# Mutations in an antibody Fv modelled against PERMA_0362

The target was the UPF0102 protein PERMA_0362 from *Persephonella marina*.

Target sequence: MFSWIKGKEGEDKAVEYLRNSGYRILERNFRSRFGEIDIIAEDNGTIVIVEVRSKGSTGYGYPEESIDHKKVRKIIKTAQFYLLKRDIKGKQVRFDIISIVNNNIFHIKNAFDLDY

Starting Fv, numbered sequentially along each chain: VH: EVQLVESGAEVKKPGSSVKVSCKASGDTSGISRLSWVRQAPGQGLEWMGGIFISSGRTNYAQKFQGRVTITADESTSTAYMELSSLRSEDTAVYYCARLPWYVDEVDGPLTVKDVWGQGTTVTVSS VL: QSALTQPASVSGSLGQSVTISCTGSSSEVENLRFVSWYQQHPGKAPNLMIYDNNKASGVSNRFSGSKSGNTASLTISGLQAEDEADYYCSSKDKNNRRVFGGGTKLTVL

A model of the two together, with the target as the first chain:
Amino acid sequence: MFSWIKGKEGEDKAVEYLRNSGYRILERNFRSRFGEIDIIAEDNGTIVIVEVRSKGSTGYGYPEESIDHKKVRKIIKTAQFYLLKRDIKGKQVRFDIISIVNNNIFHIKNAFDLDY
Amino acid sequence: EVQLVESGAEVKKPGSSVKVSCKASGDTSGISRLSWVRQAPGQGLEWMGGIFISSGRTNYAQKFQGRVTITADESTSTAYMELSSLRSEDTAVYYCARLPWYVDEVDGPLTVKDVWGQGTTVTVSS
Amino acid sequence: QSALTQPASVSGSLGQSVTISCTGSSSEVENLRFVSWYQQHPGKAPNLMIYDNNKASGVSNRFSGSKSGNTASLTISGLQAEDEADYYCSSKDKNNRRVFGGGTKLTVL
Repeated sequence: MFSWIKGKEGEDKAVEYLRNSGYRILERNFRSRFGEIDIIAEDNGTIVIVEVRSKGSTGYGYPEESIDHKKVRKIIKTAQFYLLKRDIKGKQVRFDIISIVNNNIFHIKNAFDLDY
Repeated sequence: EVQLVESGAEVKKPGSSVKVSCKASGDTSGISRLSWVRQAPGQGLEWMGGIFISSGRTNYAQKFQGRVTITADESTSTAYMELSSLRSEDTAVYYCARLPWYVDEVDGPLTVKDVWGQGTTVTVSS
Repeated sequence: QSALTQPASVSGSLGQSVTISCTGSSSEVENLRFVSWYQQHPGKAPNLMIYDNNKASGVSNRFSGSKSGNTASLTISGLQAEDEADYYCSSKDKNNRRVFGGGTKLTVL
């Protein structure tokens, strides 16, 4: 059994979680010719690129293992485009995954990097 | 600024194990992965493996599969590399490294940065 | 031998350019991916010069990297005495494991 909750409901839950955790939401659903980023946030001056993943109860425990390397490449290229387009300078960048499993939120900070 | 500080030098006998630590300090919020690279005297660089600190996911070079174990403690931003069944050819300097992340300084286009520990000399002799 | 082949040594005169090659030499590295170049002076840890198409922070514009097919190149223009060092290329193999070349000693004449 599986149910993808990534659409609007999953993303809204992730945004709410991040705000409650002290993050500032910069953008949502940022698109480029390379791909799309679900949420772009800021945490203490660090730019946080967030991929939202949703799975049913049988998928808990392995949220980071479900992300495809091709998807990661698209996210990274889109993040590079975002930073240049918004002229963001002097800030570190990290890539997080928020997994939503049966309405429970699992936040995996620094889930992947440029060398993934 | 991030710094990586490794544990001190070790002298070991063949057949034993060594565990080297690598502690990250400074602005550690962007450290996703710590990696281990070794260099035997007069030899080149050799990638051993790495770990994603938050998830604990590891990847090891085939040569070291079964002998190396890399672990991490996210709360202290510390990684550990343990190499077992030591042999004389394991004599080397063992580096931890943070490879690479985006840095967008005032110089225009995106750049990248790495950080290396100072290296831990492990000597295996009888 | 390493799965990435580099010349053992190269030399160039002050002010000239030199190119160091890095070629995949096994089925595990048939396509170079995420190529990086490291400089290492004696007694020191390696230092990243180029990662993919990005110059590392603080690295001179005299350093550039390129890739064509299964060969990557590091070009150092306007050679200076401090460029004399060992240079290592690195690539991911088909199993997403990092591999280093055997290294190239650059002598500045």

All structures and binding effects described here were predicted by computation, and none was measured.

## 1. VH I31Y and R33N

In CDR-H1, VH I31 grazed target N110, while VH R33 formed a salt bridge with target D113 and a hydrogen bond to the D115 backbone. Predicted affinity fell with the double mutation, and the starting design remained the incumbent. VH Y31 hydrogen-bonded to target N110 through its backbone, but VH N33 scarcely reached target D113. Removing a positive charge beside these aspartates was a plausible cause, although neither mutation was tested alone.

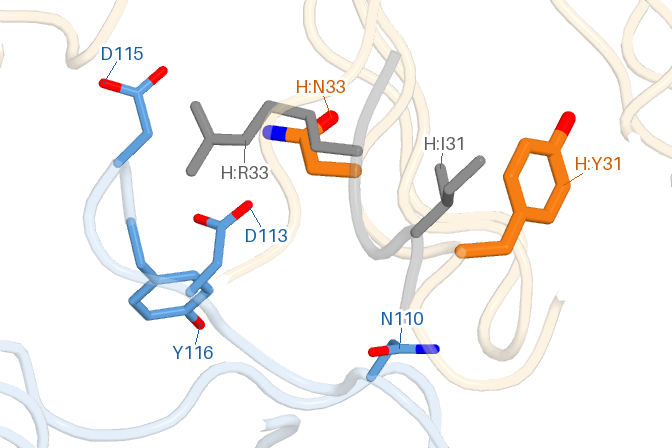
VH I31Y and R33N, with old side chains in gray, new ones in orange, and target N110, D113, D115 and Y116 in blue. Throughout, dashed lines are the polar contacts of just the one model drawn; only those that persist from model to model count as bonds in the text.

## 2. VL N96Y

VL N96, in CDR-L3, made marginal contact with target H69 and Y116. With tyrosine in its place, predicted binding was essentially unchanged, and the mutation was not kept. The ring lay against target E65 in a shifted pose, where new CDR-H1 hydrogen bonds may have offset those lost.

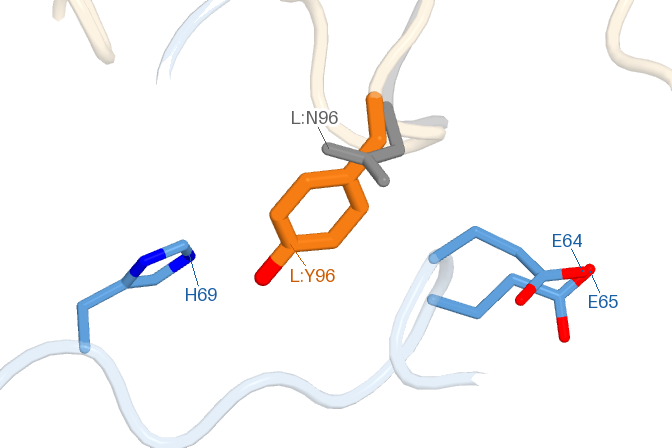
VL N96Y near target E64, E65 and H69, with the old binder laid onto the new pose.

## 3. VH S32G

VH S32, in CDR-H1, rested against target N110 and hydrogen-bonded to D113. Removing its side chain produced a predicted gain, and this mutant became the incumbent. The glycine only brushed target N110, while VH R57 gained contact with target S66. The local contacts did not explain the gain, though glycine may have let the loop settle differently.

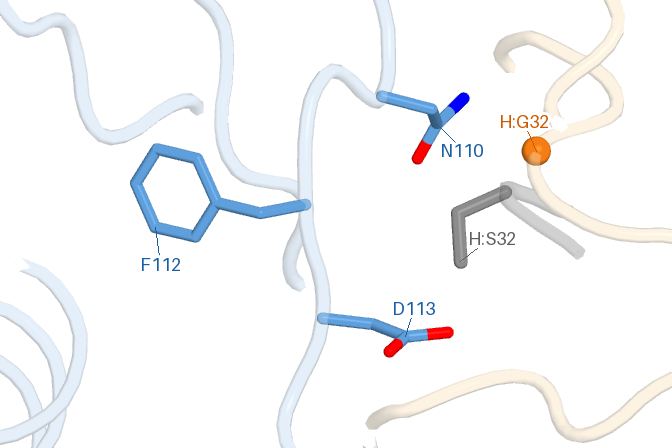
VH S32G beside target N110, F112 and D113.

## 4. VH P100G

Glycine replaced VH P100, a CDR-H3 residue with no persistent target contact. Computed binding stayed about level, so proline was retained. The pose shifted, and the glycine formed a backbone-to-backbone hydrogen bond with target L114. VH F52 exchanged packing against target F112 and D113 for I108, suggesting a rearrangement without net benefit.

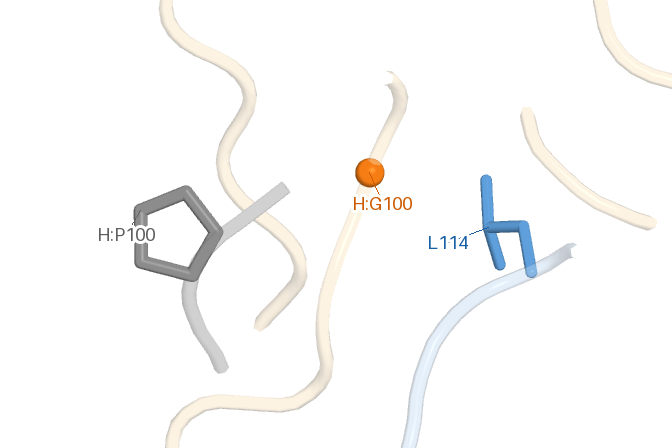
VH P100G and target L114, with the old binder superimposed on the new pose.

## 5. VL N96G

VL N96, still only skimming target H69 and Y116, was changed to glycine. The result was a large predicted loss, and the incumbent stood. The glycine made no lasting contact, and VL Y51 lost packing and a hydrogen bond with target D115. An indirect effect was possible, since the asparagine's own faint contacts could not explain so large a change.

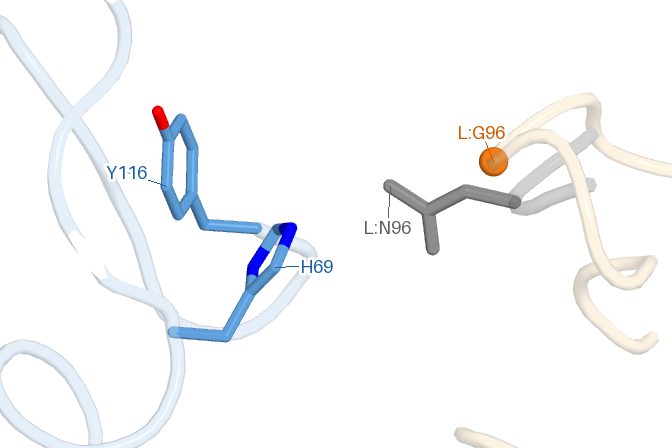
VL N96G near target H69 and Y116.

## 6. VL Y51K

The framework residue VL Y51 lay against target L114 and D115 and hydrogen-bonded to both. Lysine made the modelled interaction much weaker and was rejected. It formed a salt bridge with target D115, but the ring's packing disappeared, the pose moved, and VH W101 lost its backbone pairing with target V93. Charge complementarity apparently could not replace the aromatic surface.

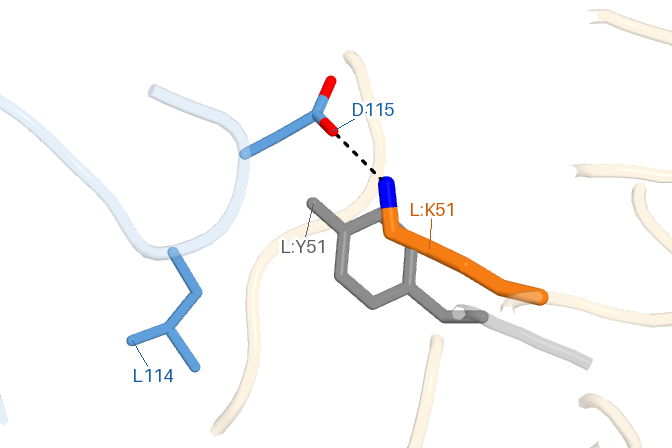
VL Y51K beside target L114 and D115.

## 7. VL Y51W

The same tyrosine, with its packing and hydrogen bonds to target L114 and D115, was next replaced by tryptophan. Predicted affinity hardly moved, and tyrosine stayed. The indole rested against target D115 without those hydrogen bonds. Together with the lysine mutant, this suggested that an aromatic ring mattered more here than the tyrosine hydroxyl.

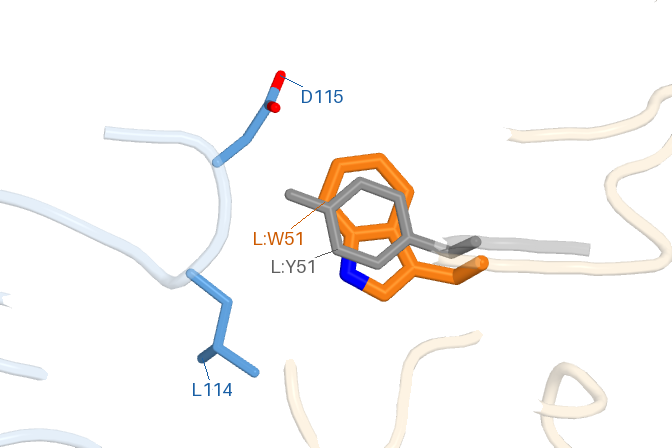
VL Y51W beside target L114 and D115.

## 8. VH G32S and P109E

VH G32 lightly touched target N110, and VH P109, in CDR-H3, grazed target L84. Restoring serine and introducing glutamate improved predicted binding, and both were carried forward. The serine regained its contacts with target N110 and D113, while the glutamate only just reached Q80. In a shifted pose, VH S35 and W47 engaged target Y116, and the VH R33 salt bridge moved from target D113 to D115. This mutant differed from the start only by VH P109E, which pointed to that mutation, perhaps acting by freeing the loop from proline's constraint.

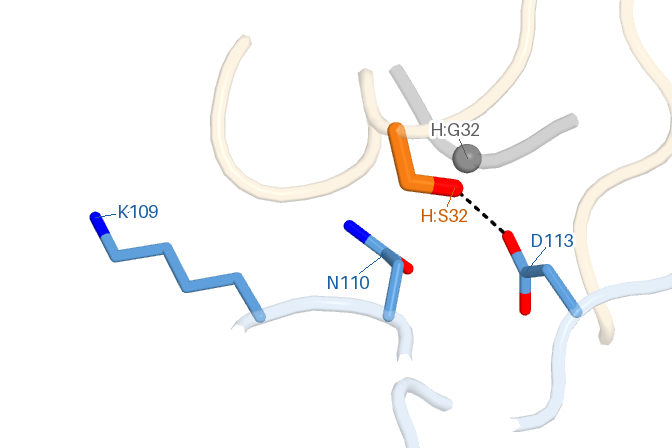
VH G32S near target K109, N110 and D113.

## 9. VH S29L and D114V

VH S29, in CDR-H1, hydrogen-bonded to target T46 and R94, whereas VH D114, in CDR-H3, only brushed target Y116. The hydrophobic replacements probably reduced predicted binding and were not adopted. The leucine made only faint contact with target N44, and the valine remained marginal at Y116. Losing the serine's hydrogen bonds may have contributed, but the two effects were not separated.

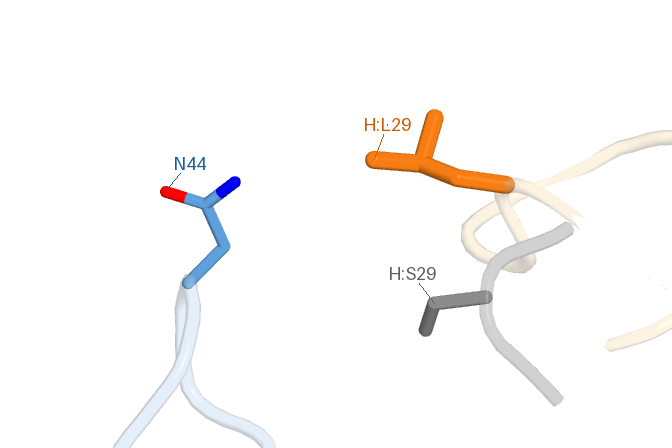
VH S29L and target N44, with the old binder laid onto the new pose.

## 10. VL N96G

Glycine was tried again at VL N96, which now had no stable target contact. This time predicted binding was about the same, and asparagine was retained. The glycine also stayed clear of the target. The contrast with mutant 5 suggested that its cost depended on the surrounding sequence and pose.

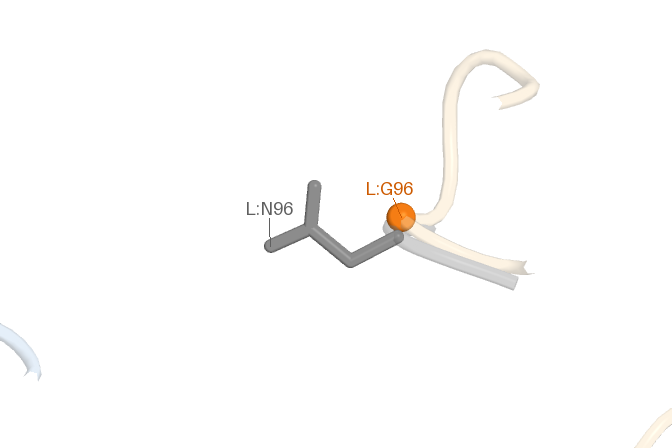
VL N96G, with no target residue close enough to be drawn.

## 11. VH F52L and L110R

VH F52, in CDR-H2, lay against target E64, and VH L110, in CDR-H3, nestled among target A79, Q80, L83 and V93. Computed binding went down sharply when both were mutated, and the pair was discarded. The complex could not be modelled reliably, leaving the new contacts unknown. Arginine would plausibly fit poorly in that largely nonpolar patch, but its effect was not isolated.

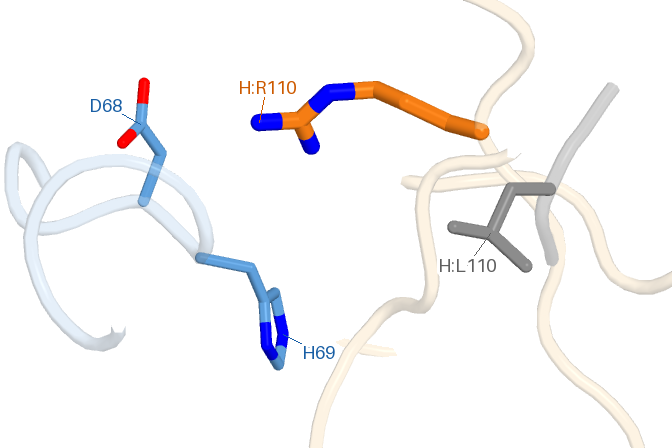
VH L110R with target D68 and H69, the old binder overlaid on the new pose.

## 12. VH E109Y

Tyrosine replaced VH E109, which made glancing contact with target Q80. There was no clear predicted gain or loss, so glutamate stayed. The ring packed against target Q80, while VH S32 lost its contacts with target N110 and D113. Tolerance of such different side chains suggested that the negative charge was not essential.

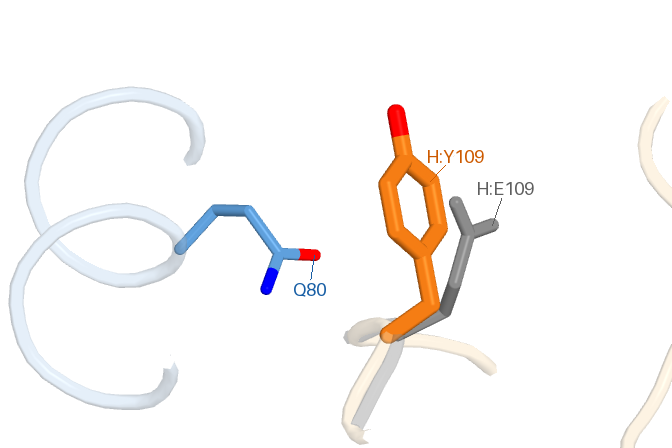
VH E109Y beside target Q80.

## 13. VH F52N

VH F52, resting against target E64, was changed to asparagine. Predicted affinity rose slightly, making this mutant the incumbent. The asparagine hydrogen-bonded to the backbone of target K109 and N110, and VH S54 and S32 gained hydrogen bonds to the same segment. A small amide seemed to suit this accessible backbone better than a phenyl ring.

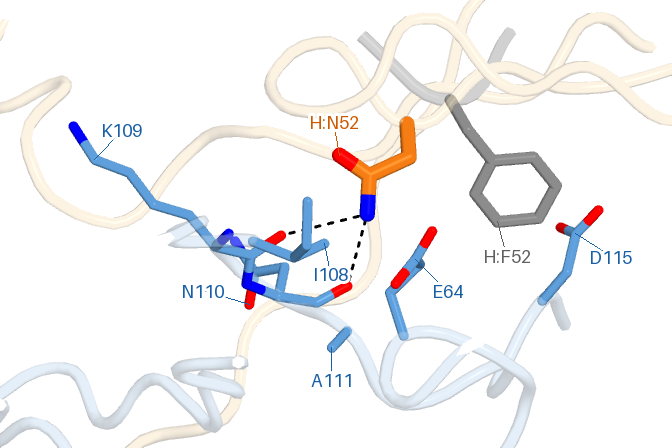
VH F52N among target E64, I108, K109, N110, A111 and D115.

## 14. VL F34Y and N96G

VL F34, in CDR-L1, leaned on target H69, and VL N96 now hydrogen-bonded to target D113. The double mutation left the modelled interaction about as strong as before and was not kept. The tyrosine hydrogen-bonded to target H69 and the D113 backbone and also contacted L114, while the glycine was disengaged. The effects may have cancelled, or both may have been small.

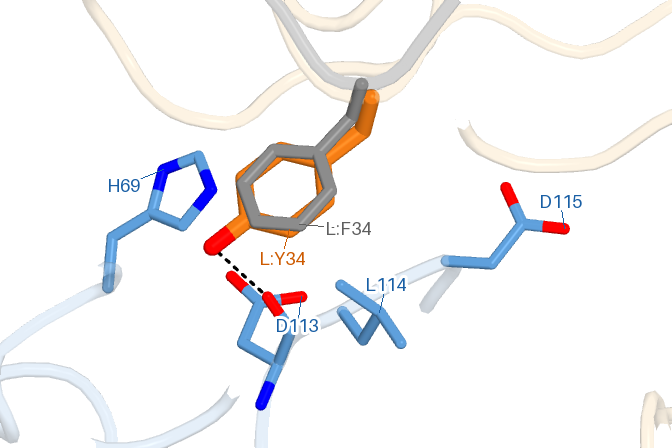
VL F34Y near target H69, D113, L114 and D115.

## 15. VL F34G

Glycine at VL F34 removed the ring that contacted target H69. Predicted binding was effectively unchanged, and phenylalanine remained. The glycine had no sustained contact, while VH R33 gained a salt bridge with target E64. The ring appeared dispensable, possibly because contacts elsewhere compensated.

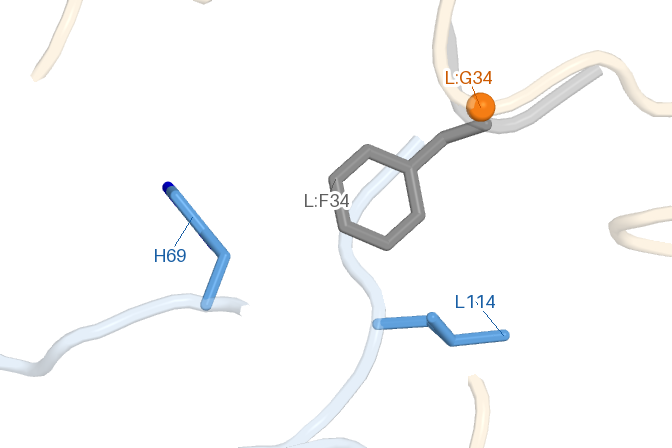
VL F34G near target H69 and L114.

## 16. VH G30H

VH G30, in CDR-H1, hydrogen-bonded to target N110 through its backbone. Computed binding held roughly steady with histidine, which was not carried forward. It only skimmed target T46 and Q92, and VH S29 lost its hydrogen bond to target T46. New bonds from the VH backbone to target Y116 may have made up the difference.

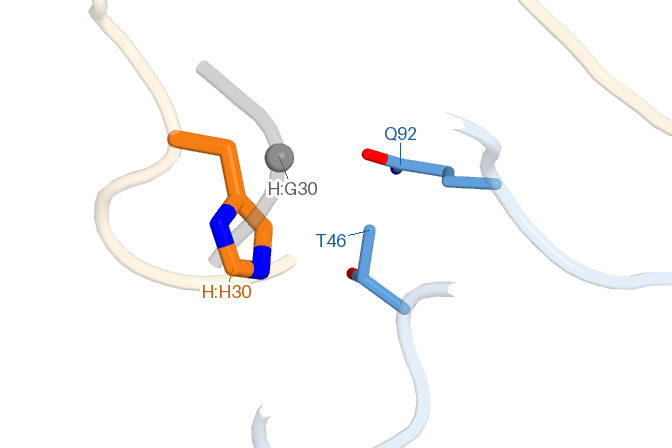
VH G30H near target T46 and Q92, with the old binder superimposed on the new pose.

## 17. VH E105Y

VH E105, in CDR-H3, sat against target G90. Predicted affinity fell steeply with tyrosine, and the incumbent was retained. The new residue packed against target L83 and I88 and hydrogen-bonded to the backbone of L84 and K91. These added contacts did not explain the loss, which may instead have reflected the shifted pose and rearranged CDR-H1 hydrogen bonds.

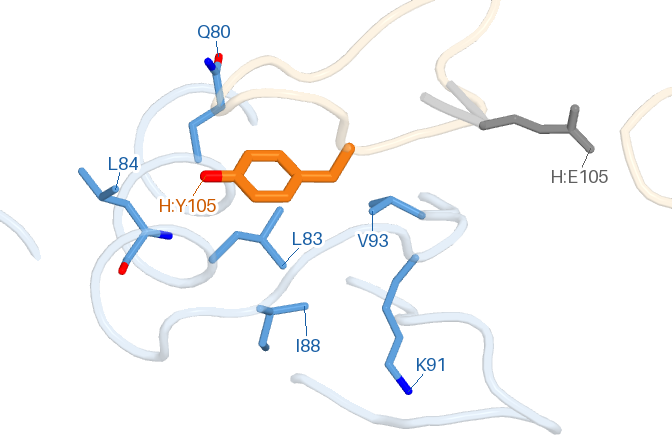
VH E105Y among target Q80, L83, L84, I88, K91 and V93, with the old binder laid onto the new pose.

## 18. VH P100G

VH P100, now in faint contact with target Q92, was again replaced by glycine. A slight predicted gain followed, and the mutation was kept. The glycine only grazed target L114, but VH D27, S29 and G30 gained hydrogen bonds to target Q92, D43 and T46, respectively. Added flexibility may have helped CDR-H1 settle in this background, whereas it had brought no net benefit in mutant 4.

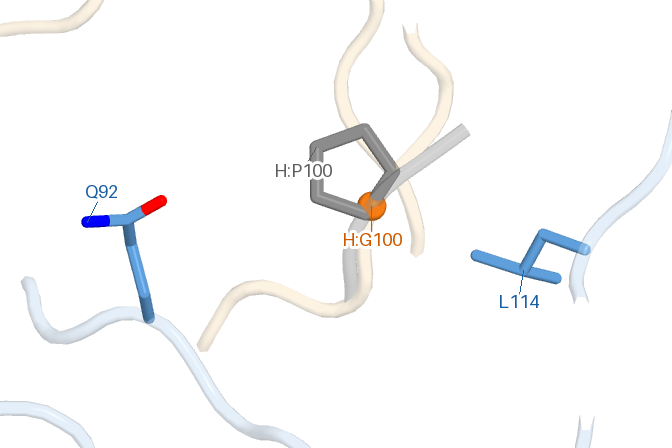
VH P100G near target Q92 and L114.

## The best design

The best design carried VH F52N, P100G and P109E with an unchanged VL, and its predicted binding was far stronger than that of the start.

Final Fv: VH: EVQLVESGAEVKKPGSSVKVSCKASGDTSGISRLSWVRQAPGQGLEWMGGINISSGRTNYAQKFQGRVTITADESTSTAYMELSSLRSEDTAVYYCARLGWYVDEVDGELTVKDVWGQGTTVTVSS VL: QSALTQPASVSGSLGQSVTISCTGSSSEVENLRFVSWYQQHPGKAPNLMIYDNNKASGVSNRFSGSKSGNTASLTISGLQAEDEADYYCSSKDKNNRRVFGGGTKLTVL

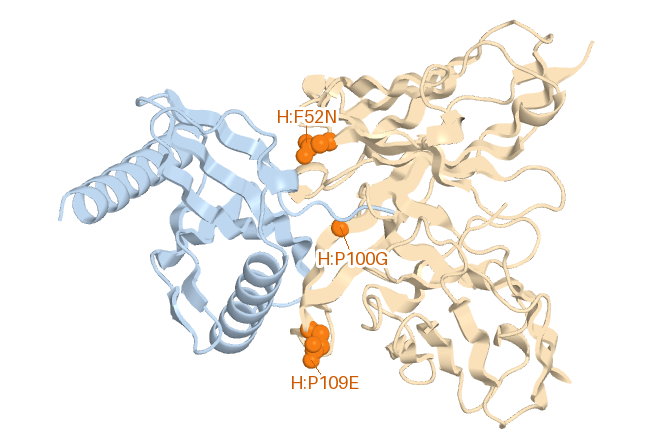
The final complex, with the target in pale blue, the binder in pale orange, and side chains that differ from the start as orange spheres.

## What the predictions favored

In the confidently modelled final interface, CDR-H3 supplied hydrophobic packing and backbone pairing. VH W101 lay against target I76, V93, F95 and L114, VH L110 against target Q80, L83 and V93, and VH V103 paired with the backbone of target G90 and K91. Basic side chains met the target's acidic tail, with VH R33 at target D113 and VL K92 and R98 at target D115. These roles rested mainly on contacts, as none of these binder residues was mutated alone.

The predictions favored an aromatic ring at VL 51 and, slightly, asparagine at VH 52. They also favored replacing proline at VH 109, where glutamate and tyrosine performed alike, and glycine at VH 100 in the later background. VL 34 and VH 30 tolerated the changes tried.

They argued against lysine at VL 51, tyrosine at VH 105 and, in one background, glycine at VL 96. Double mutants also cautioned against removing the charge of VH R33, placing a charge at VH 110 and, less certainly, losing the small polar VH S29. Added contacts alone were a poor guide to predicted affinity.